The target is a protein of the NAD-dependent epimerase/dehydratase family from an unclassified Vibrio, possibly just one domain of it. Its binding site combines a largely hydrophobic helical surface with the edge of a β-strand.

Target sequence: MKKVLVLGASGYVGSQLLPLLLEQGYQVTAAARHIDYLKARTEPHENLSLEYLDLADQVATQALVPDFDLIFFLVHGCSGIVN

Starting design, a 67-residue minibinder: QKIAKFSEESPSESPEAQAELEFALKLLLKIFEEEEEEEEEEGEIEVAVIVRIGPGEYALLYITITQ

Backbone model:
């Protein structure tokens, strides 16, 4: 089973992407800084896990990547935050 | 008018990795084409997709959507 990580998942793109990935049978982990907002906007699913992650913590972010086969970095709007 | 710019930083010779990147791209393009309520926040949207090819080996696709 392929494991997918979605970073920055609390935004519009994330909310649209998660159901599509789950429909394909992926095991999905969605990570966001504002975990409570993510939980409130996300339907529970047996293959979906929600985790806290601050993308500014590059060490924590890089530590997660090796566990997954496919990673989406969803970055919104603010110049200077990305990369 | 939406412009999607793609750049592969580690092009993969693996057909499986390429198929995964194409699938991810198709999903993202579908989402951006069906974006109905985000017109007020028009600008650049950046997404990076990473596929694990093997131990320590990854393929990367950057996608920039300018609206």
């Amino acid at each position: 089973m392929k494991k997918v990580l979605v970073l920055g998942a609390s935004g519009y793109v994330g909310s649209q992407l998660l159901p599509l990935l789950l429909e394909q049978g992926y095991q999905v982990t969605a990570a966001a800084r504002h975990i409570d907002y993510l939980k409130a906007r996300t339907e529970p699913h047996e293959n979906l896990s929600l985790e806290y992650l601050d993308l500014a913590d590059q060490v924590a972010t890089q530590a997660l990547v090796p566990d997954f086969d496919l990673i989406f970095f969803l970055v919104h709007g603010c110049s200077g935050i990305v990369n | 008018q939406k412009i999607a710019k793609f750049s592969e930083e580690s092009p993969s010779e693996s057909p499986e990795a390429q198929a995964e990147l194409e699938f991810a791209l198709k999903l993202l393009l579908k989402i951006f084409e069906e974006e109905e309520e985000e017109e007020e926040e028009e600008g650049e949207i950046e997404v990076a997709v990473i596929v694990r090819i093997g131990p320590g080996e990854y393929a990367l696709l950057y996608i920039t959507i300018t609206q």

The binder lays its helix across the target's Val13, Leu17, Leu20 and Phe72, while its second strand pairs with the target's backbone from Asp69 to Val75. Every structure and effect described here is computed, not measured. Each step mutates the running best, initially the starting design.

## Step 1: Leu27, Ile31 and Ile50

With methionine in place of Leu27, tyrosine in place of Ile31 and valine in place of Ile50, predicted binding gets far worse. In the starting helix, Leu27 and Ile31 both rest on the target's Leu17 and Leu20, while Ile50 in the strand meets the target's Ile71 and Phe73. A bulky tyrosine may crowd the helical patch, but the variant has no reliable modelled pose, and no single mutation can be blamed. All are dropped.

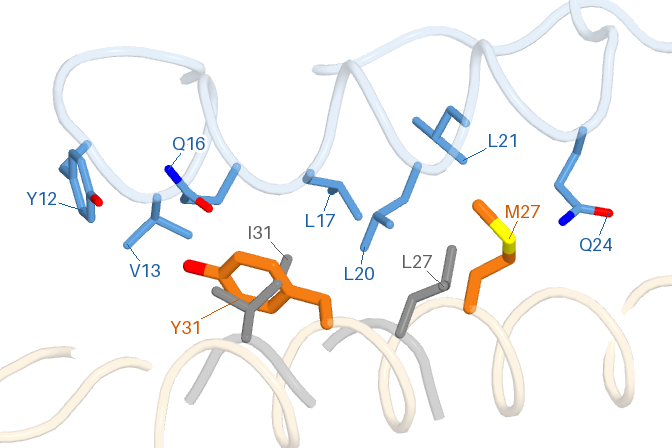
Tyrosine in place of Ile31 and methionine in place of Leu27 near the target's Leu17 and Leu20, with old side chains gray, new ones orange and target residues blue. Only one of the repeated predictions is pictured each time, with dashes for its possible hydrogen bonds; some don't hold up in repeat predictions, and the text doesn't count them.

## Step 2: Leu28, Glu35 and Ile50

Serine in place of Leu28, lysine in place of Glu35 and aspartate in place of Ile50 are together predicted to be highly unfavorable. The original residues touch the target's Phe72, Tyr12 and Ile71/Phe73, respectively; the new ones cannot be placed with confidence. Polar serine and charged aspartate are costly to bury, so either could spoil hydrophobic packing. The starting design stays.

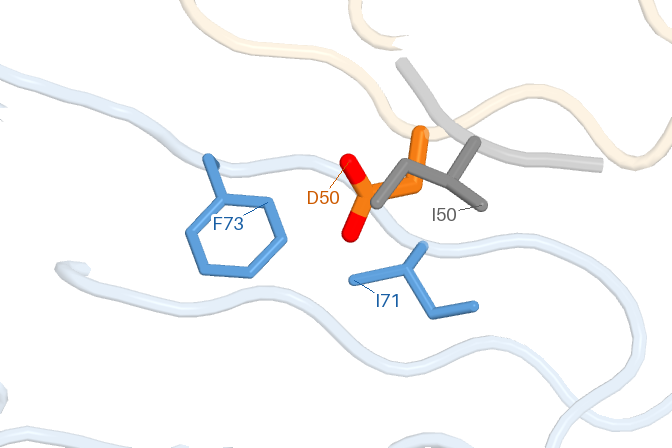
Aspartate in place of Ile50, overlaid on the earlier design's pose, beside the target's Ile71 and Phe73.

## Step 3: Ile50 and Tyr62

Put alanine in place of Ile50 and arginine in place of Tyr62, and the design ends up a stronger predicted binder. Ala50 loses side-chain packing against the target's Ile71 but keeps the backbone hydrogen bond to it and still touches the target's Phe73. In the third strand, where Tyr62 had no lasting contact, Arg62 hydrogen-bonds to the target's Ser79.

The binder's Tyr58 also settles against the target's Ile71 and Val82, perhaps using room that alanine frees. Either mutation could account for the gain, and both are carried forward.

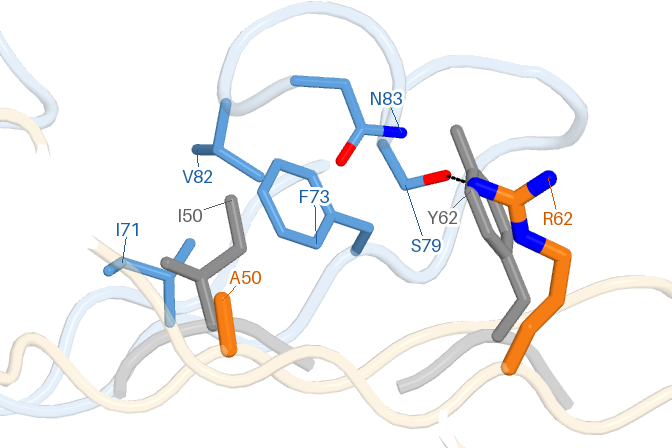
Alanine in place of Ile50 and arginine in place of Tyr62, with the target's Ile71, Phe73 and Ser79.

## Step 4: Glu20, Glu35 and Leu60

The computed change in binding for valine in place of Glu20, lysine in place of Glu35 and methionine in place of Leu60 is negligible. In the helix, Val20 exchanges a hydrogen bond to the target's Tyr26 for packing against its Leu70, possibly an even trade. Lys35 maintains the loop's contact with the target's Tyr12, and Met60, like leucine, only grazes the target. None is kept.

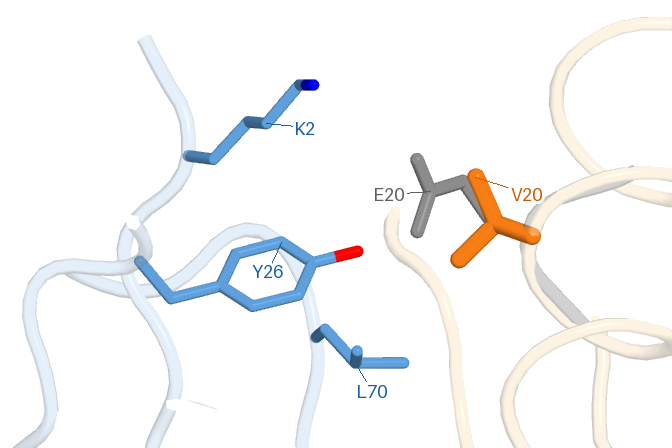
Valine in place of Glu20, near the target's Lys2, Tyr26 and Leu70.

## Step 5: Phe32, Glu46 and Leu60

Judged against the running best, a variant with asparagine in place of Phe32, aspartate in place of Glu46 and tyrosine in place of Leu60 has a looser predicted hold. Asn32 gives up the helix contact that phenylalanine makes with the target's Val13, and the shorter Asp46 in the second strand loses a hydrogen bond to the target's His76. Tyr60 reaches the target's Val82, but the binder's Ala50 and Arg62 lose their contacts with the target's Phe73 and Ser79. The losses apparently outweigh the gain, and the variant is discarded.

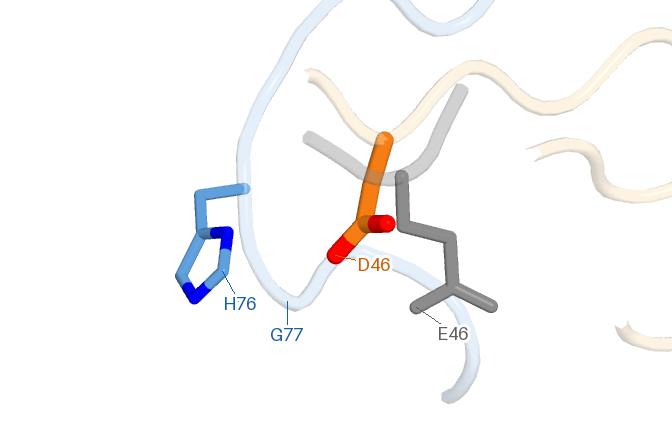
Aspartate in place of Glu46, beside the target's His76 and Gly77.

## Step 6: Glu35, Val49 and Arg52

Lysine in place of Glu35, tyrosine in place of Val49 and asparagine in place of Arg52 seem to hurt predicted binding severely. In the running best, Val49 lies against the target's Phe72, and Arg52 hydrogen-bonds to the target's backbone at Pro66 and Asp69. No trustworthy pose emerges for the variant, which is dropped. Since Lys35 is tolerated in step 4, suspicion falls on the strand, where tyrosine may not fit a space suited to valine.

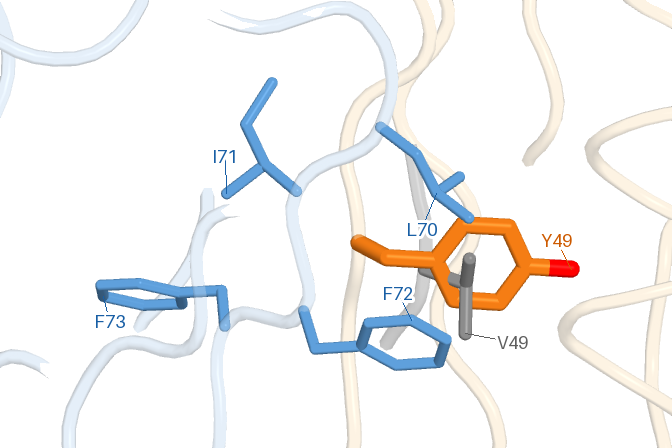
Tyrosine in place of Val49, with the target's strand from Leu70 to Phe73.

## Step 7: Glu46

With arginine in place of Glu46, predicted binding stays about where it was. Arginine still leans on the target's His76 but lacks glutamate's hydrogen bond to it. Neither that bond nor the negative charge therefore appears essential. The running best is unchanged.

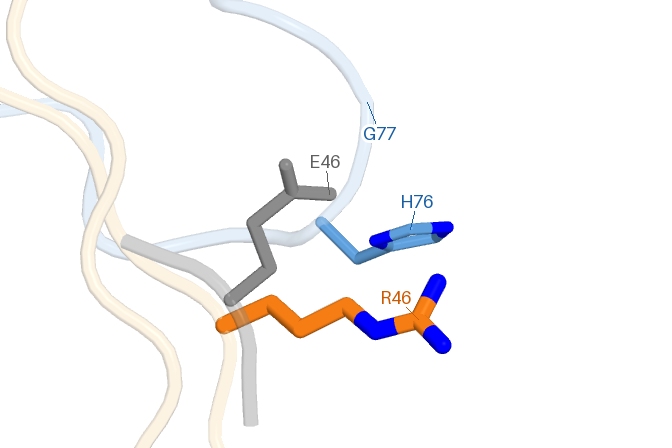
Arginine in place of Glu46, next to the target's His76 and Gly77.

## Step 8: Glu35

Methionine in place of Glu35 is predicted to be favorable. Both side chains reach from the binder's loop to the target's Tyr12, so the partner is the same and the difference probably lies in chemistry. Methionine offers the aromatic ring a flexible, nonpolar surface without the cost of partly burying a charge. This single mutation joins the running best.

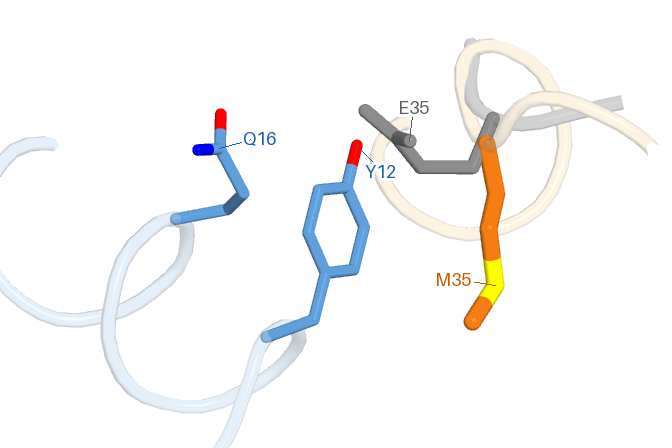
Methionine in place of Glu35, with the target's Tyr12 and Gln16.

## Step 9: Glu20, Phe23 and Arg62

Put isoleucine in place of Glu20, glutamate in place of Phe23 and proline in place of Arg62, and the design is expected to bind much like the running best. Ile20 touches the target's Lys2 and Leu70 but forfeits the salt bridge to Lys2 and the hydrogen bond to the target's Tyr26. Glu23 now bonds to that tyrosine, while Pro62 loses only a glancing contact.

The binder's own Lys2, Ala4 and Phe6 also gain contacts with the target's Pro66, Gln62 and Phe73, respectively. Gains and losses may cancel, and the mutations are not retained.

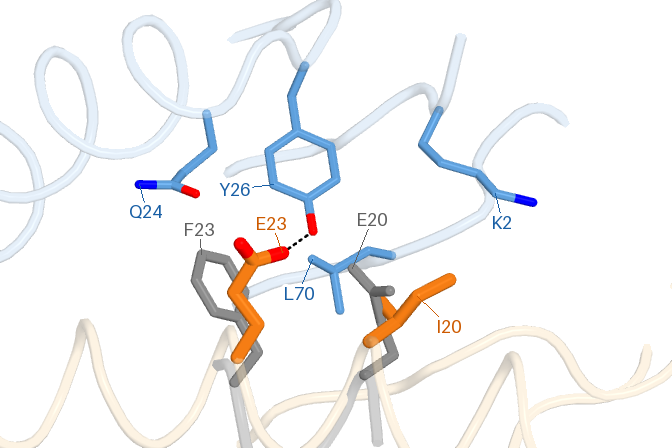
Isoleucine in place of Glu20 and glutamate in place of Phe23, near the target's Lys2, Gln24, Tyr26 and Leu70.

## Step 10: Ala24 and Tyr58

For phenylalanine in place of Ala24 and isoleucine in place of Tyr58, the computed change in binding is a large decrease. Ala24 in the helix already touches the target's Phe72, so a much larger side chain may collide with it. Replacing Tyr58 could also sacrifice packing against the target's Val65 and Ile71. With no dependable pose, both explanations remain open. Neither mutation is kept.

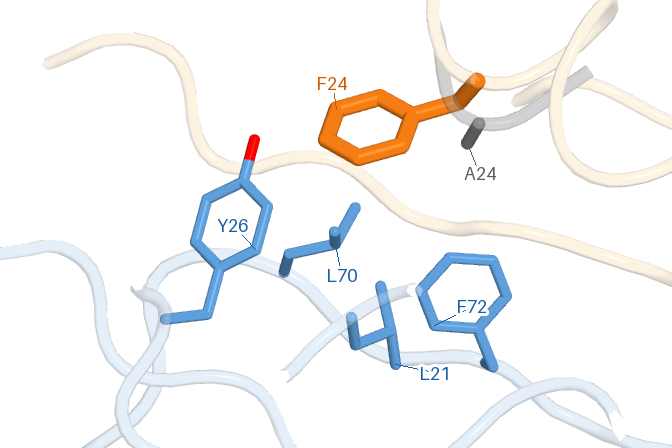
Phenylalanine in place of Ala24, among the target's Leu21, Tyr26, Leu70 and Phe72.

## Step 11: Val49

Compared with the running best, the variant with methionine in place of Val49 has a looser modelled grip. Methionine still meets the target's Phe72, but the binder's Glu20 no longer rests on the target's Leu70. Compact, β-branched valine favors strands, and a longer side chain may disturb the fit nearby, a reading consistent with tyrosine in step 6. Valine stays.

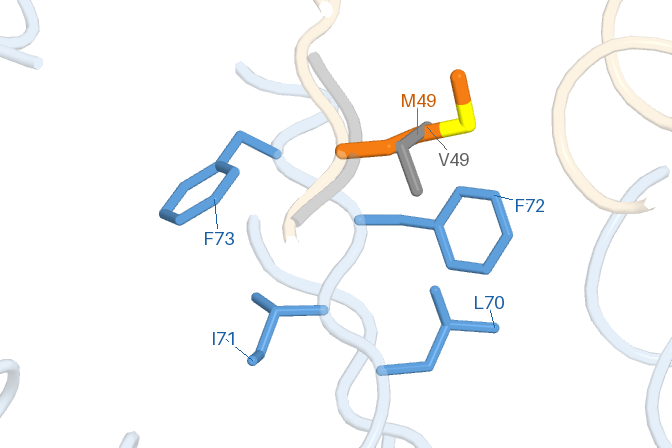
Methionine in place of Val49, alongside the target's Leu70 and Phe72.

## Step 12: Leu28 and Leu60

Lysine in place of Leu28 with phenylalanine in place of Leu60 appears to do great harm to predicted binding. Leu28 normally sits against the target's Phe72, whereas Leu60 only brushes its Val82. The variant's position on the target is uncertain, and it is rejected. As in step 2, a polar residue at position 28 is a plausible cause, although the bulkier residue at 60 may contribute.

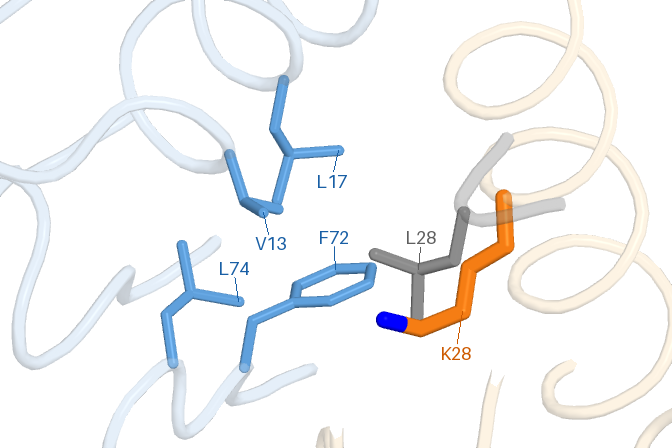
Lysine in place of Leu28, with the target's Val13, Leu17, Phe72 and Leu74.

## Step 13: Phe23, Glu36 and Glu46

With leucine in place of Phe23, proline in place of Glu36 and arginine in place of Glu46, predicted binding gets better. Leu23 retains contact with the target's Gln24, though here not with its Tyr26. Neither glutamate has a steady partner in the running best, whereas Pro36 meets the target's Tyr12 and Arg46 its His76.

Arginine alone does little in step 7, so the extra nonpolar surface from proline is an attractive, though unproven, explanation. All three mutations are carried forward.

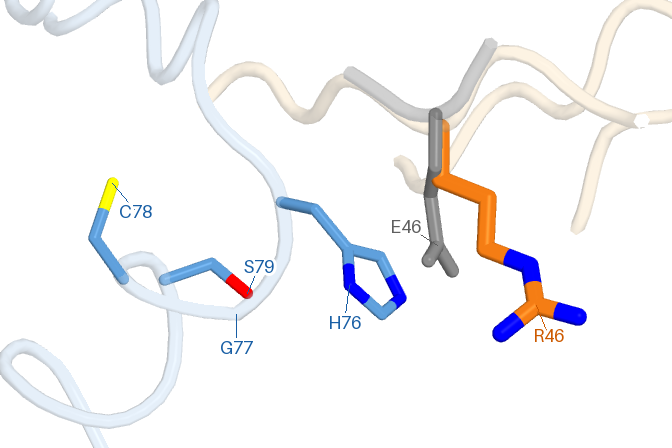
Arginine in place of Glu46, by the target's loop from His76 to Ser79.

## Step 14: Ser10, Ser12 and Leu60

Asparagine in place of Ser10, threonine in place of Ser12 and isoleucine in place of Leu60 are computed to be favorable together. The binder's loop positions 10 and 12 have no persistent target contact before or after, and Ile60 loses leucine's faint contacts, so the mutated residues' contacts do not explain the result. The binder's Val49 gains packing against the target's Leu70, which may reflect an indirect adjustment of the sheet. All three enter the running best.

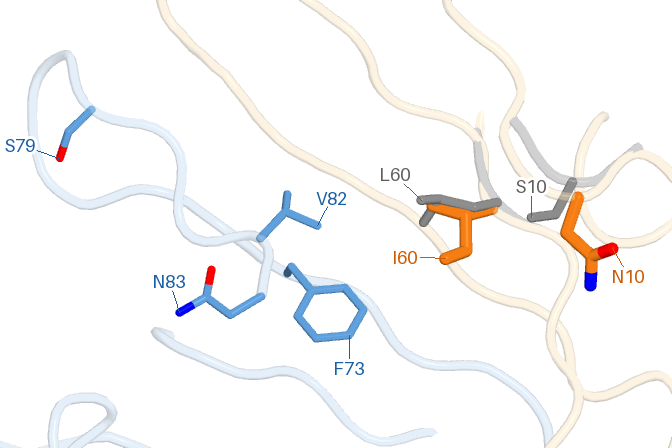
Isoleucine in place of Leu60 and asparagine in place of Ser10, with the target's Phe73, Ser79, Val82 and Asn83.

## Step 15: Glu34

Put glutamine in place of Glu34, and predicted binding ends up about the same. Both side chains, at the end of the helix, merely skim the target's Tyr12, so removing the charge probably changes little at the interface. Glutamate remains.

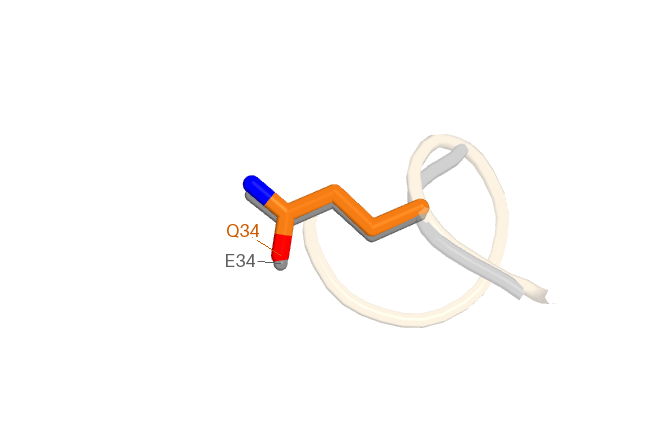
Glutamine in place of Glu34, with no target residue near enough to be drawn.

## Step 16: Glu41, Glu44 and Arg52

For glutamine in place of Glu41, valine in place of Glu44 and asparagine in place of Arg52, computed binding shows essentially no change. Positions 41 and 44 make no stable target contact in either form. Asn52 loses the salt bridge to the target's Asp69 but preserves backbone pairing and packing there, and it hydrogen-bonds to the target's backbone at Phe68 instead of Pro66. The salt bridge thus looks dispensable, which further implicates tyrosine at binder position 49 in step 6. These mutations are not kept.

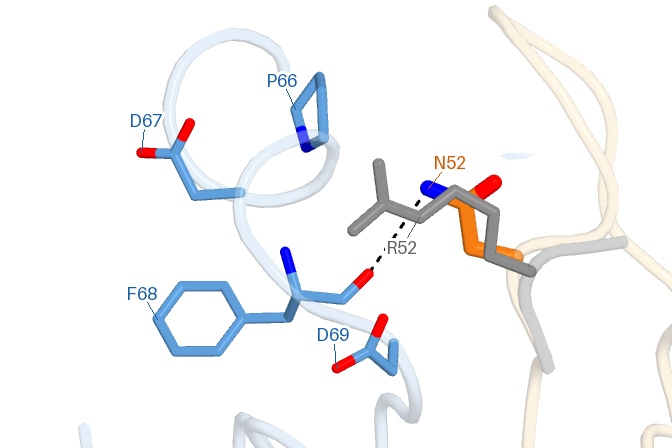
Asparagine in place of Arg52, beside the target's Pro66, Asp67, Phe68 and Asp69.

## What the target asks of a binder

The best design overall comes from step 14 and is predicted to bind far better than the start, with a confidently modelled interface. It carries Asn10, Thr12, Leu23, Met35, Pro36, Arg46, Ala50, Ile60 and Arg62.

Final sequence: QKIAKFSEENPTESPEAQAELELALKLLLKIFEEMPEEEEEEGEIRVAVAVRIGPGEYAILRITITQ

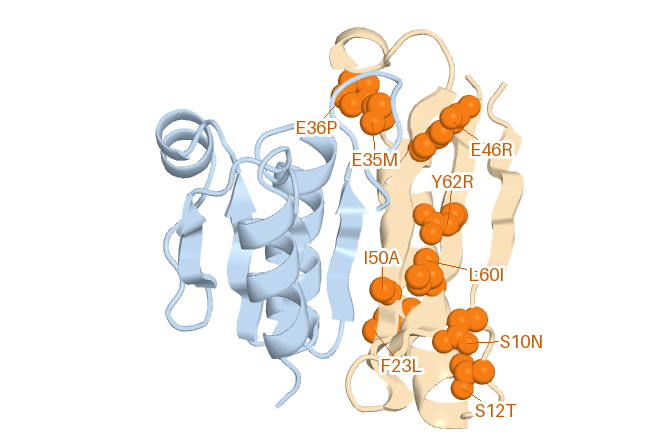
The final complex, with the target pale blue, the binder pale orange and side chains that differ from the start as orange spheres.

The predictions favor a hydrophobic helix face on the binder: small Ala24 and nonpolar Leu28 against the target's Phe72, with Leu27, Ile31 and Phe32 covering its Val13, Leu17 and Leu20. They also favor nonpolar loop residues against the target's Tyr12, where Met35 is the only gain traced to a single mutation and Pro36 may add to it.

Along the binder's strand, the predictions favor backbone pairing from positions 48, 50 and 52 to the target's Phe73, Ile71 and Asp69, with compact valine at 49. Alanine suffices at 50, with the binder's Tyr58 covering the target's Ile71. Binder positions 20, 23, 46, 52 and 62 accept quite different side chains.

A longer side chain at binder position 49 is the most directly supported thing to avoid. Polar residues at 28 or 32, a charge at 50 and aromatic bulk at 24, 31 or 60 also accompany weaker predicted binding, although each is tested only alongside other mutations.